# A minibinder against the Rosebushvirus minor tail protein

The target is the minor tail protein of Rosebushvirus, or possibly one domain of it.

Target sequence: MATTTTTTTTTTTTGWICQQPGHWTNDTGDHFASTRRVREGIIHSSEWMWRTTYDGVWLTNANTLADAKAAVALASDLEACRAKVQAELDHLVETGPDVPGAAALVANLRAALNGDDATLRSHAVHL

Starting binder sequence: MLDFFKNAKRDRYNALFVENGEQLIKDFKSKATVTEIEEDGKKYIDFEFPNGAVVMVELLDSDGDKPYFKFYILPPEKKEQ

Predicted starting complex, target first:
Amino acid sequence: MATTTTTTTTTTTTGWICQQPGHWTNDTGDHFASTRRVREGIIHSSEWMWRTTYDGVWLTNANTLADAKAAVALASDLEACRAKVQAELDHLVETGPDVPGAAALVANLRAALNGDDATLRSHAVHL
Amino acid sequence: MLDFFKNAKRDRYNALFVENGEQLIKDFKSKATVTEIEEDGKKYIDFEFPNGAVVMVELLDSDGDKPYFKFYILPPEKKEQ
Repeated sequence: MATTTTTTTTTTTTGWICQQPGHWTNDTGDHFASTRRVREGIIHSSEWMWRTTYDGVWLTNANTLADAKAAVALASDLEACRAKVQAELDHLVETGPDVPGAAALVANLRAALNGDDATLRSHAVHL
Repeated sequence: MLDFFKNAKRDRYNALFVENGEQLIKDFKSKATVTEIEEDGKKYIDFEFPNGAVVMVELLDSDGDKPYFKFYILPPEKKEQ
């Protein structure tokens, strides 16, 4: 007899599970992402979108499921980049106070953490 | 060469990326013993400070926009006196 596992086994290596049509989740244990197909807009300009949350916070309203998944992957990557830069900053503060110019290097890492996503990512890649 | 880094017992790696590192490098040149090193087509500047700290700077090629610098930091040895 045929099983209905196709509605519950859509995990294709990315950790995304189709809970039902129009609702996908990705639960890694450390992070939880959810996307739902919803009708967004006001009276005269609504359209179907994928309302996407990451760890319970609104992330984006994507035009396609693929875009919603990509937004979650990007958010996860940026969080990892932030952690890497933060770890390097903490290390420098702890181990480098006697290095001339350490304050400028610390300020540079803090600026990267407070900067836009491209700046943060650029610093993390070079670490 | 990178002999200080290879032989140091202290924490010898603290890799940093600094987009506007030229001013910091000028400041270091006034305060440290400077050795310029070229190895395998890469250029480095080694700064030895009077307190024993060492900063080595690798000059990175950006894609033509701005110079990028990677700093490697070896803090001074702890005094046991």

Every binding outcome here comes from scoring the interface of a predicted structure, so neither structures nor outcomes are measured.

## The binder's strands and adjoining loops

With the starting design as the reference, the first variant changes binder Asp11 to Tyr, Ala15 to Lys and Glu19 to Thr. Ala15, on the first strand, makes a backbone hydrogen bond to target Glu88. In the flanking loops, Asp11 grazes target His91, and Glu19 grazes target Asn108 and His123.

This variant is expected to be a weaker binder. It cannot be placed reliably on the target, so no contacts show which replacement is responsible.

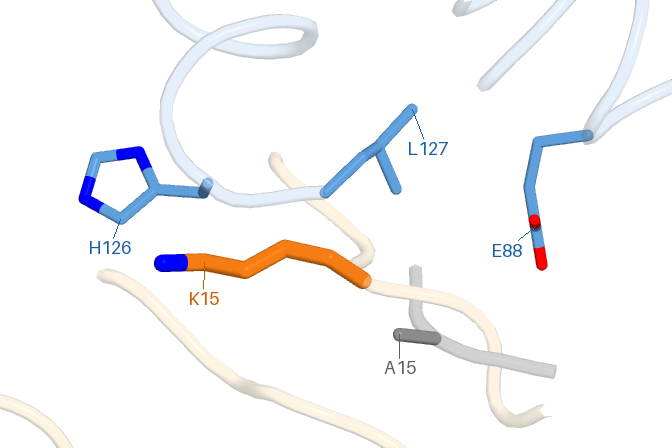
Ala15 to Lys is overlaid on the reference pose near target Glu88, His126 and Leu127, with the old side chain gray, the new one orange and target residues blue. Dashes in these pictures mark polar contacts in a single prediction; only those that persist from model to model count as bonds in the text.

The next variant changes binder Ala53 to Met, Ile73 to Met and Pro75 to Leu. Ile73, on the fifth strand, rests against target Val99 and Leu105. Ala53, on the fourth, skims target Asp98, Val99 and Pro100, while loop residue Pro75 skims target Thr95 and Val99.

The replacements are expected to reduce affinity, and no dependable binding position emerges. All three side chains grow longer, which may crowd the target's loop.

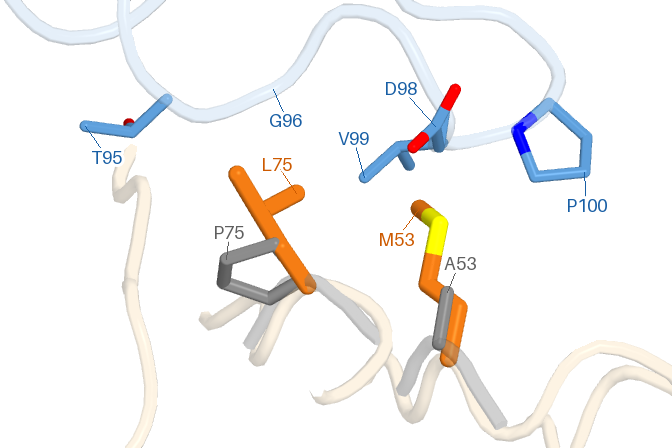
Pro75 to Leu and Ala53 to Met are overlaid on the reference pose beside target Thr95, Asp98, Val99 and Pro100.

Binder Phe17 to Tyr comes with Pro75 to Thr. Phe17, on the first strand, lies against target His123 and His126 and makes a backbone hydrogen bond to target Asn108. Pro75 has only its light contact with target Thr95 and Val99.

A weaker binder is expected, with an uncertain placement. The added hydroxyl may fit poorly among the target's histidines, or losing proline may loosen the binder's loop.

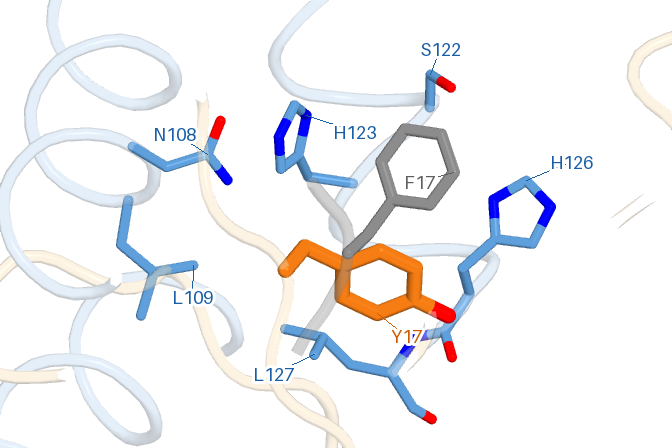
Phe17 to Tyr is superimposed on the reference pose among target Asn108, His123 and His126.

## The target loop from Asp98 to Gly101

Another variant changes binder Phe28 to Leu and Pro76 to Arg. Phe28 reaches from the binder's helix to target Pro100 and Gly101, and loop residue Pro76 sits against target Asp98.

Together they are expected to reduce affinity. Arginine could in principle pair with the aspartate, but the modelled complex is too uncertain to show this. One possible cost is the loss of an aromatic ring, a good partner for the target's proline.

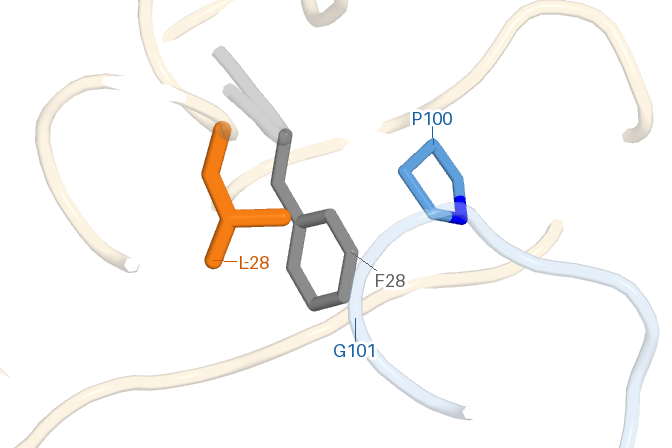
Phe28 to Leu is shown beside target Pro100 and Gly101.

Binder Ala15 to Ser and Asn51 to Tyr alter two hydrogen-bonding positions. The Ala15 backbone bonds to target Glu88, and loop residue Asn51 bonds to the backbone of target Asp98.

The result is expected to be a weaker binder, and its contacts cannot be read with confidence. Tyrosine is probably too long to reproduce asparagine's bond, although the serine may also contribute.

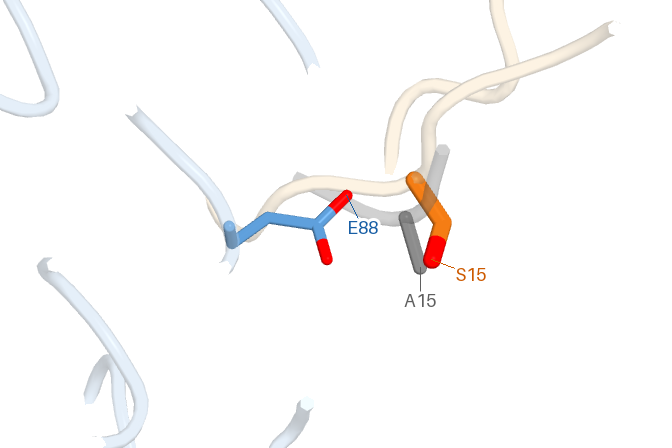
Ala15 to Ser appears next to target Glu88.

Next, binder Asn51 to Ile is paired with Phe71 to Tyr. Asn51 holds the backbone of target Asp98, while Phe71, on the fifth strand, presses on target Leu105.

Affinity is expected to fall, and the variant finds no settled position. Isoleucine's side chain cannot form a hydrogen bond, and tyrosine brings a polar group toward a hydrophobic contact. Either could explain the result.

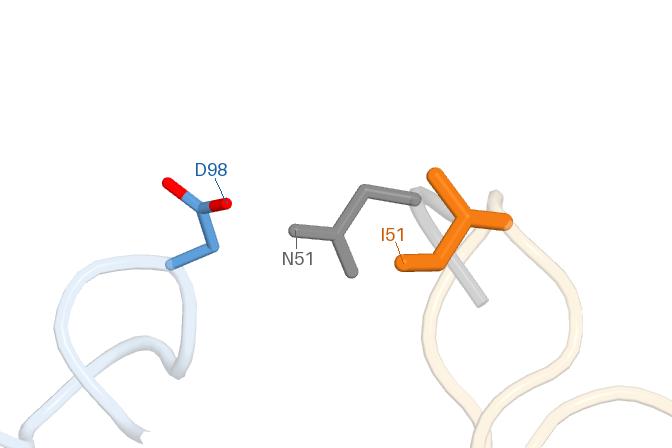
Asn51 to Ile is overlaid on the reference pose near target Asp98.

## The target helices and the binder's first strand and helix

The following variant changes binder Val18 to Ile and Ile73 to Lys. Val18, on the first strand, touches target Asn108, and Ile73 meets target Val99 and Leu105.

This pair is expected to reduce affinity. No trustworthy complex is available, but lysine is the likelier cause, since moving a charge out of water and between nonpolar side chains is costly.

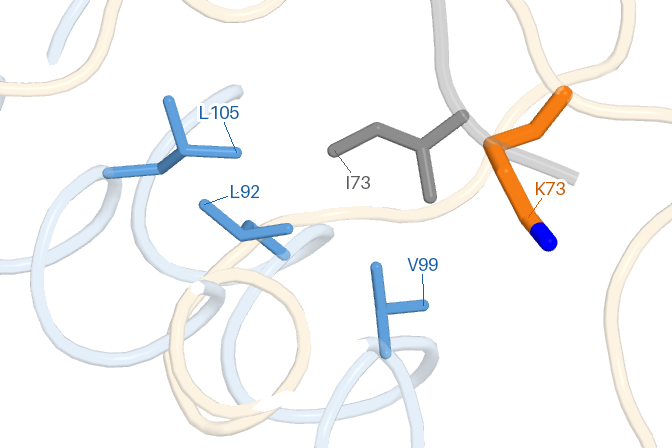
Ile73 to Lys is superimposed on the reference pose among target Leu92, Val99 and Leu105.

Binder Leu24 to Asp and Ile73 to Val approach the same patch. Leu24, on the helix, leans on target Ala104 and Leu105, and Ile73 contacts target Val99 and Leu105.

The variant is expected to be a weaker binder, with no clear way of docking. Aspartate plausibly suits this hydrophobic surface poorly, though its effect cannot be separated from that of the smaller valine.

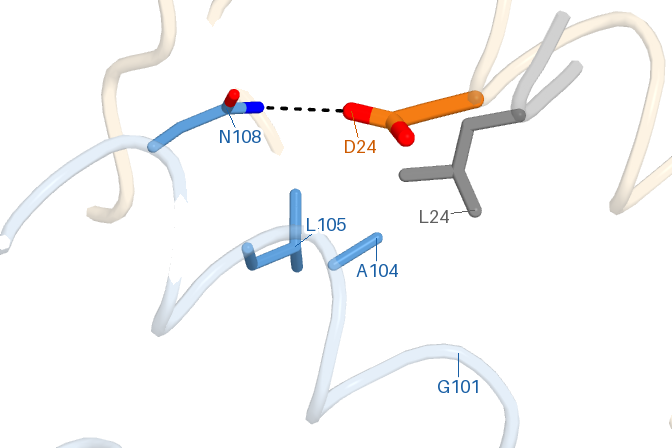
Leu24 to Asp is shown with target Gly101, Ala104, Leu105 and Asn108.

On the binder's first strand, Asn14 to Leu accompanies Ala15 to Gln. Asn14 lies against target His91, and the Ala15 backbone bonds to target Glu88.

These replacements are expected to reduce affinity, and the binder's position becomes doubtful. Leucine may be too bulky for position 14, but there are no reliable contacts to support that reading.

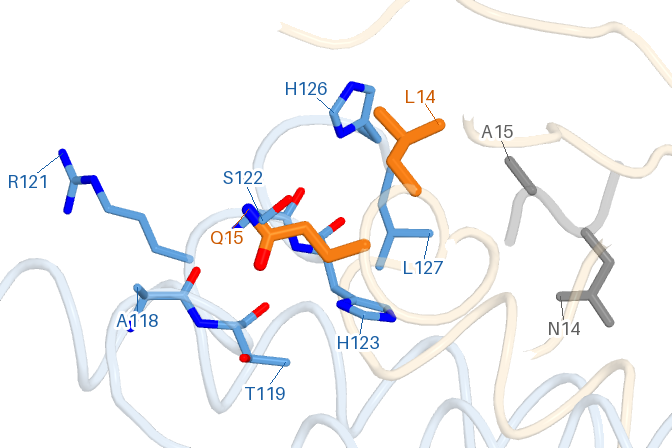
Asn14 to Leu and Ala15 to Gln are overlaid on the reference pose, with target Ser122, His123, His126 and Leu127 drawn.

A further variant changes binder Phe17 to Gly, Val18 to Ser and Phe28 to Glu. Phe17 covers target His123 and His126 and bonds through its backbone to target Asn108, which Val18 also touches. Phe28 covers target Pro100 and Gly101.

A weaker binder is expected, and no convincing arrangement is found. Removing two rings and a valine probably strips away useful nonpolar surface, and glycine may also destabilize the strand.

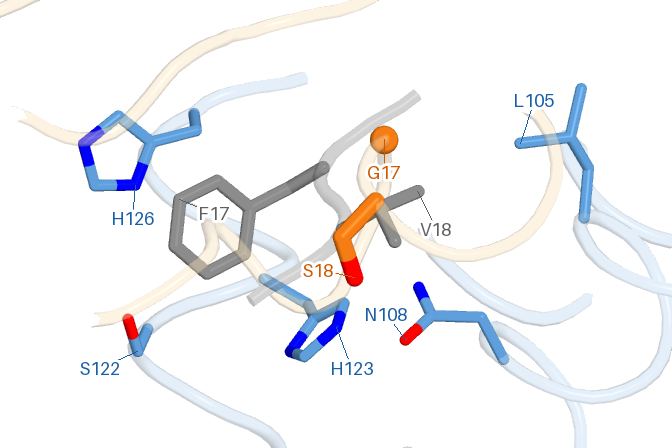
Phe17 to Gly and Val18 to Ser are superimposed on the reference pose near target Asn108, His123 and His126.

With the starting design still the reference, the next variant changes binder Asn14 to Ser, Phe28 to Tyr and Asp63 to Glu. Asn14 touches target His91, Phe28 touches target Pro100 and Gly101, and loop residue Asp63 has no lasting contact.

The combination is expected to enhance affinity, and it becomes the reference. Ser14 now sits against target Leu92. Tyr28 keeps a ring on target Pro100 and adds a hydrogen bond to that residue's backbone. Glu63 remains unengaged, so the gain probably comes from one or both of the other replacements.

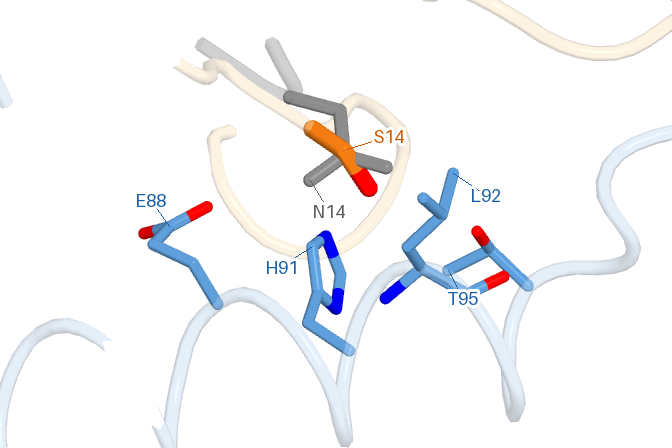
Asn14 to Ser is shown among target Glu88, His91, Leu92 and Thr95.

Binder Phe17 to Leu and Leu24 to Arg follow. In this reference, Phe17 lies against target His123 and His126 and makes backbone hydrogen bonds to target Asn108 and His123. Leu24 contacts target Leu105.

This variant is expected to be a weaker binder. Leu17 only brushes target Asn108, with the histidine contacts and both bonds gone, and Arg24 only brushes target Ala104. The phenylalanine ring may help seat the strand, while arginine is probably a poor substitute in a contact between leucines.

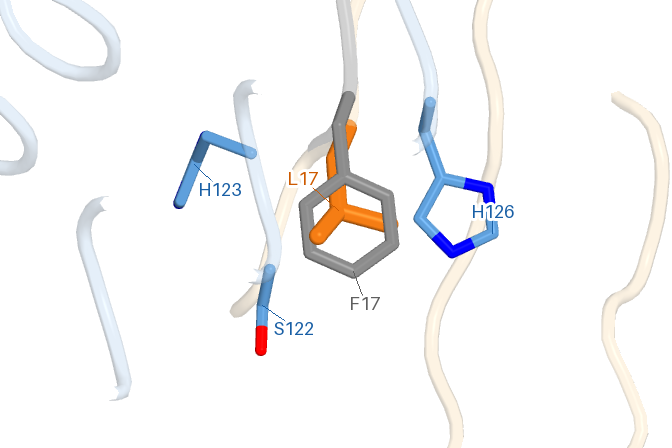
Phe17 to Leu appears beside target Ser122, His123 and His126.

## The region around target Glu88 and His91

Binder Tyr13 to Pro and Ala15 to Glu lie where a loop enters the first strand. Both old residues form backbone hydrogen bonds, Tyr13 to target His91 and Ala15 to target Glu88.

The variant is expected to be a much stronger binder and takes over as the reference. Pro13 hardly touches target His91, and Glu15 keeps the existing backbone bond. The gains appear next door: binder Arg12 forms a salt bridge with target Glu88 and rests on target His91, to which binder Ser14 now hydrogen-bonds. Proline may stiffen the loop in a shape that positions these neighbours, although neither replacement is tested alone.

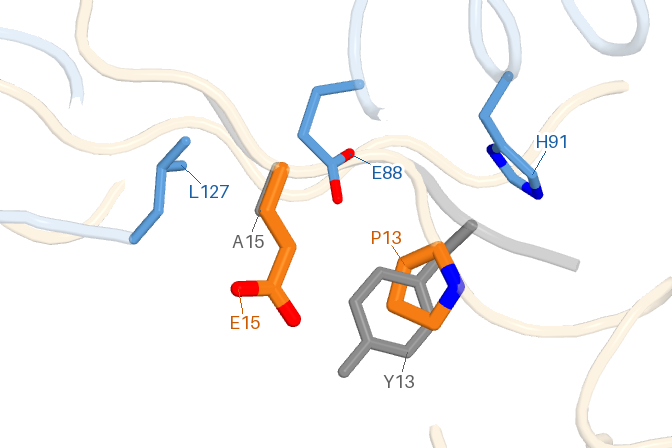
Tyr13 to Pro and Ala15 to Glu are shown with target Glu88, His91 and Leu127.

Next come binder Glu15 to Asp and Leu16 to Met. Glu15 has its backbone bond to target Glu88, and Leu16, also on the first strand, nestles against target Leu105 and Leu109.

The pair is expected to reduce affinity sharply, leaving no reliable placement. Both replacements look conservative, but aspartate is generally less comfortable in a strand, and the longer, more flexible methionine may fit the target's leucines poorly.

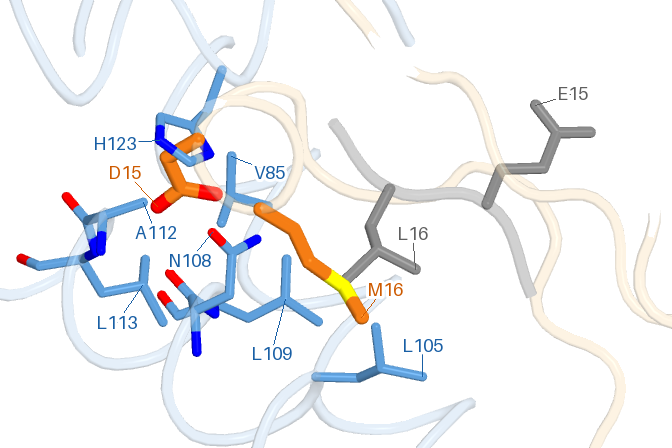
Leu16 to Met and Glu15 to Asp are overlaid on the reference pose near target Leu105, Asn108 and Leu109.

Another variant changes binder Ser14 to Ala, Glu19 to Gln and Tyr68 to Trp. Ser14 bonds to target His91 and touches target Leu92. Glu19 grazes target Asn108 and His123, and Tyr68, on the fifth strand, has no consistent contact in this reference.

A much weaker binder is expected. Ala14 touches target His91 and Leu92 without the hydrogen bond, Gln19 disengages, and binder Val18 leaves target Asn108. Trp68 gains contact with target Ser122 and His123, so added contact need not help. The missing hydroxyl or a shift forced by the large ring could be responsible.

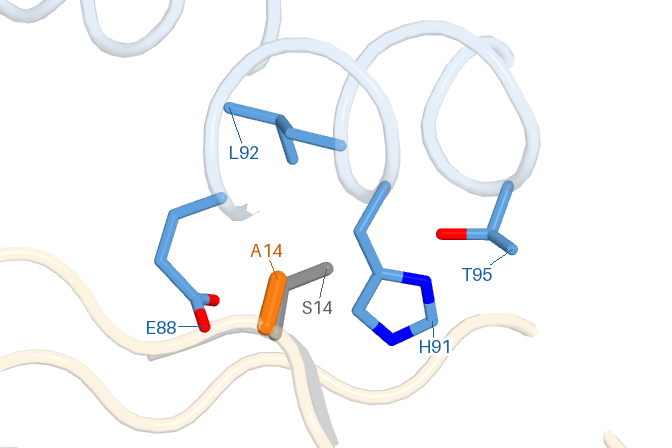
Ser14 to Ala is shown among target Glu88, His91, Leu92 and Thr95.

Binder Arg12 to Phe, Leu60 to Met and Lys70 to Thr involve two regions. Arg12 pairs with target Glu88 and lies on target His91. Leu60, on the fourth strand, touches target His126, whose backbone accepts a hydrogen bond from binder Lys70 on the fifth.

These replacements are expected to reduce affinity greatly, and the complex becomes poorly defined. Phenylalanine cannot form the salt bridge, and threonine probably lacks lysine's reach, so two polar links may be lost together.

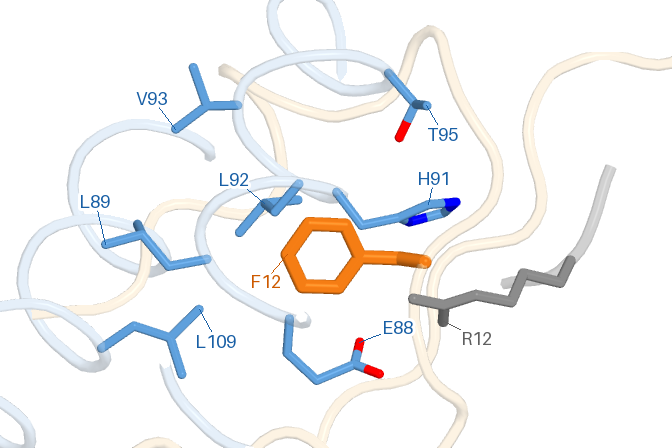
Arg12 to Phe is superimposed on the reference pose beside target Glu88, His91 and Leu92.

The next variant changes binder Glu15 to Tyr and Tyr68 to Phe. Glu15 bonds through its backbone to target Glu88, whereas Tyr68 has no stable partner.

It is expected to be a far weaker binder. Phe68 reaches target His126, but Tyr15 loses the backbone bond and merely skims target Glu88 and Leu127. The bulky ring may displace the strand, which is one way a side chain can affect a bond made by the backbone.

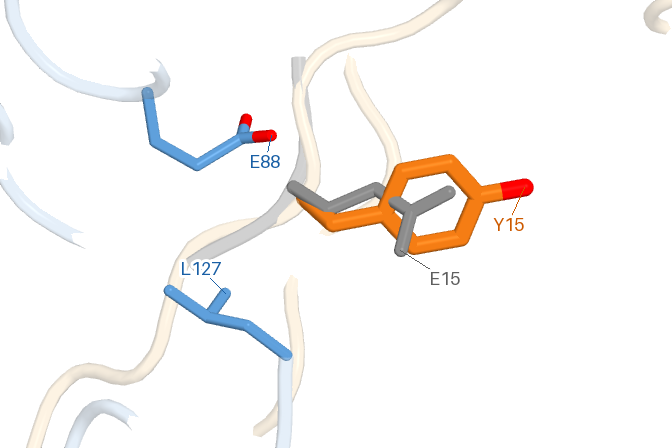
Glu15 to Tyr appears with target Glu88 and Leu127.

## The hydrophobic surface around target Leu105

Binder Leu16 to Val and Ile73 to Val each remove one carbon. Leu16 contacts target Leu105 and Leu109, and Ile73 now contacts target Leu92, Val99 and Leu105.

The pair is expected to enhance affinity, making this variant the reference. Val16 keeps both partners, and Val73 keeps target Leu92 and Val99. Binder Ser14 gains a hydrogen bond to the backbone of target Leu92, while binder Val18 loses target Asn108. Valine favors strands, and its smaller size may let the binder settle closer. The result also suggests that aspartate is the main liability in the earlier pairing of Leu24 to Asp with Ile73 to Val, although the references differ.

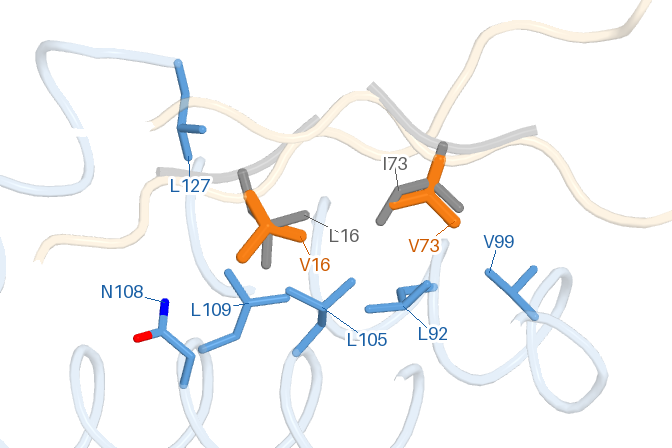
Leu16 to Val and Ile73 to Val are shown against target Leu92, Val99, Leu105 and Leu109.

Along the binder's first strand, a variant changes Glu15 to Ala, Val16 to Ile and Phe17 to Gln. Glu15 bonds to target Glu88, and Val16 touches target Leu105 and Leu109. Phe17 covers target Ser122, His123 and His126, with backbone bonds to target Asn108 and His123.

Affinity is expected to drop steeply. Gln17 retains the backbone bonds but loses the ring's contacts, Ile16 keeps only target Leu105, and Ala15 just grazes target His126 and Leu127. Binder Ser14 leaves target His91 and Leu92 to bond with target Glu88. The strand appears to shift, though no single replacement can be blamed.

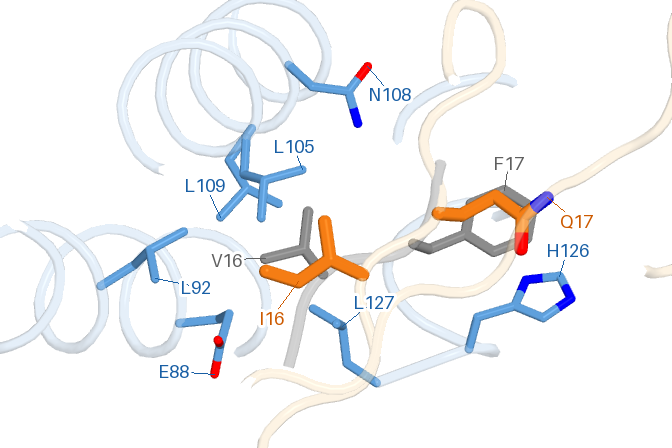
Phe17 to Gln and Val16 to Ile are shown near target Leu105, Asn108, Leu109 and His126.

## The interface as a whole

The best design overall carries Tyr13 to Pro, Asn14 to Ser, Ala15 to Glu, Leu16 to Val, Phe28 to Tyr, Asp63 to Glu and Ile73 to Val. It is expected to be a much stronger binder than the starting design, and its interface is predicted with confidence.

Final binder sequence: MLDFFKNAKRDRPSEVFVENGEQLIKDYKSKATVTEIEEDGKKYIDFEFPNGAVVMVELLDSEGDKPYFKFYVLPPEKKEQ

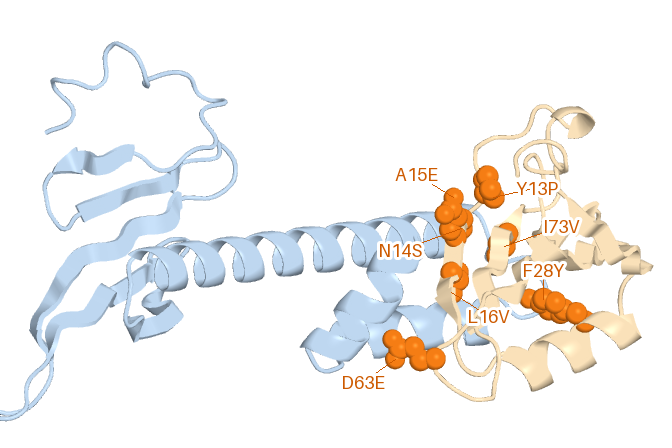
The whole final complex shows the target in pale blue and the binder in pale orange, with side chains that differ from the start as orange spheres.

The predictions favor a binder whose first strand is held at both ends. At one end, binder Arg12 supplies a positive charge for target Glu88, and the small hydroxyl of binder Ser14 bonds to target His91 and the Leu92 backbone. Binder Pro13 and Glu15 are favored as a pair. At the other end, binder Phe17 lays an aromatic ring against target His123 and His126 while its backbone bonds to target Asn108 and His123.

For target Leu92, Val99, Leu105 and Leu109, the predictions favor nonpolar partners: compact valines at binder positions 16 and 73, supported by Leu24 and Phe71. Target Pro100 suits the rings of binder Phe49 and Tyr28, the latter adding a hydrogen bond. Binder Asn51 and Lys70 provide donors for the backbones of target Asp98 and His126, respectively.

The predictions disfavor variants that put charges at binder positions 24, 28 or 73, replace Phe17, exchange Glu15 for Asp, Tyr or Ala, or remove the polar groups of Arg12, Ser14, Asn51 or Lys70. Because every variant combines several replacements, these preferences for individual positions remain inferences.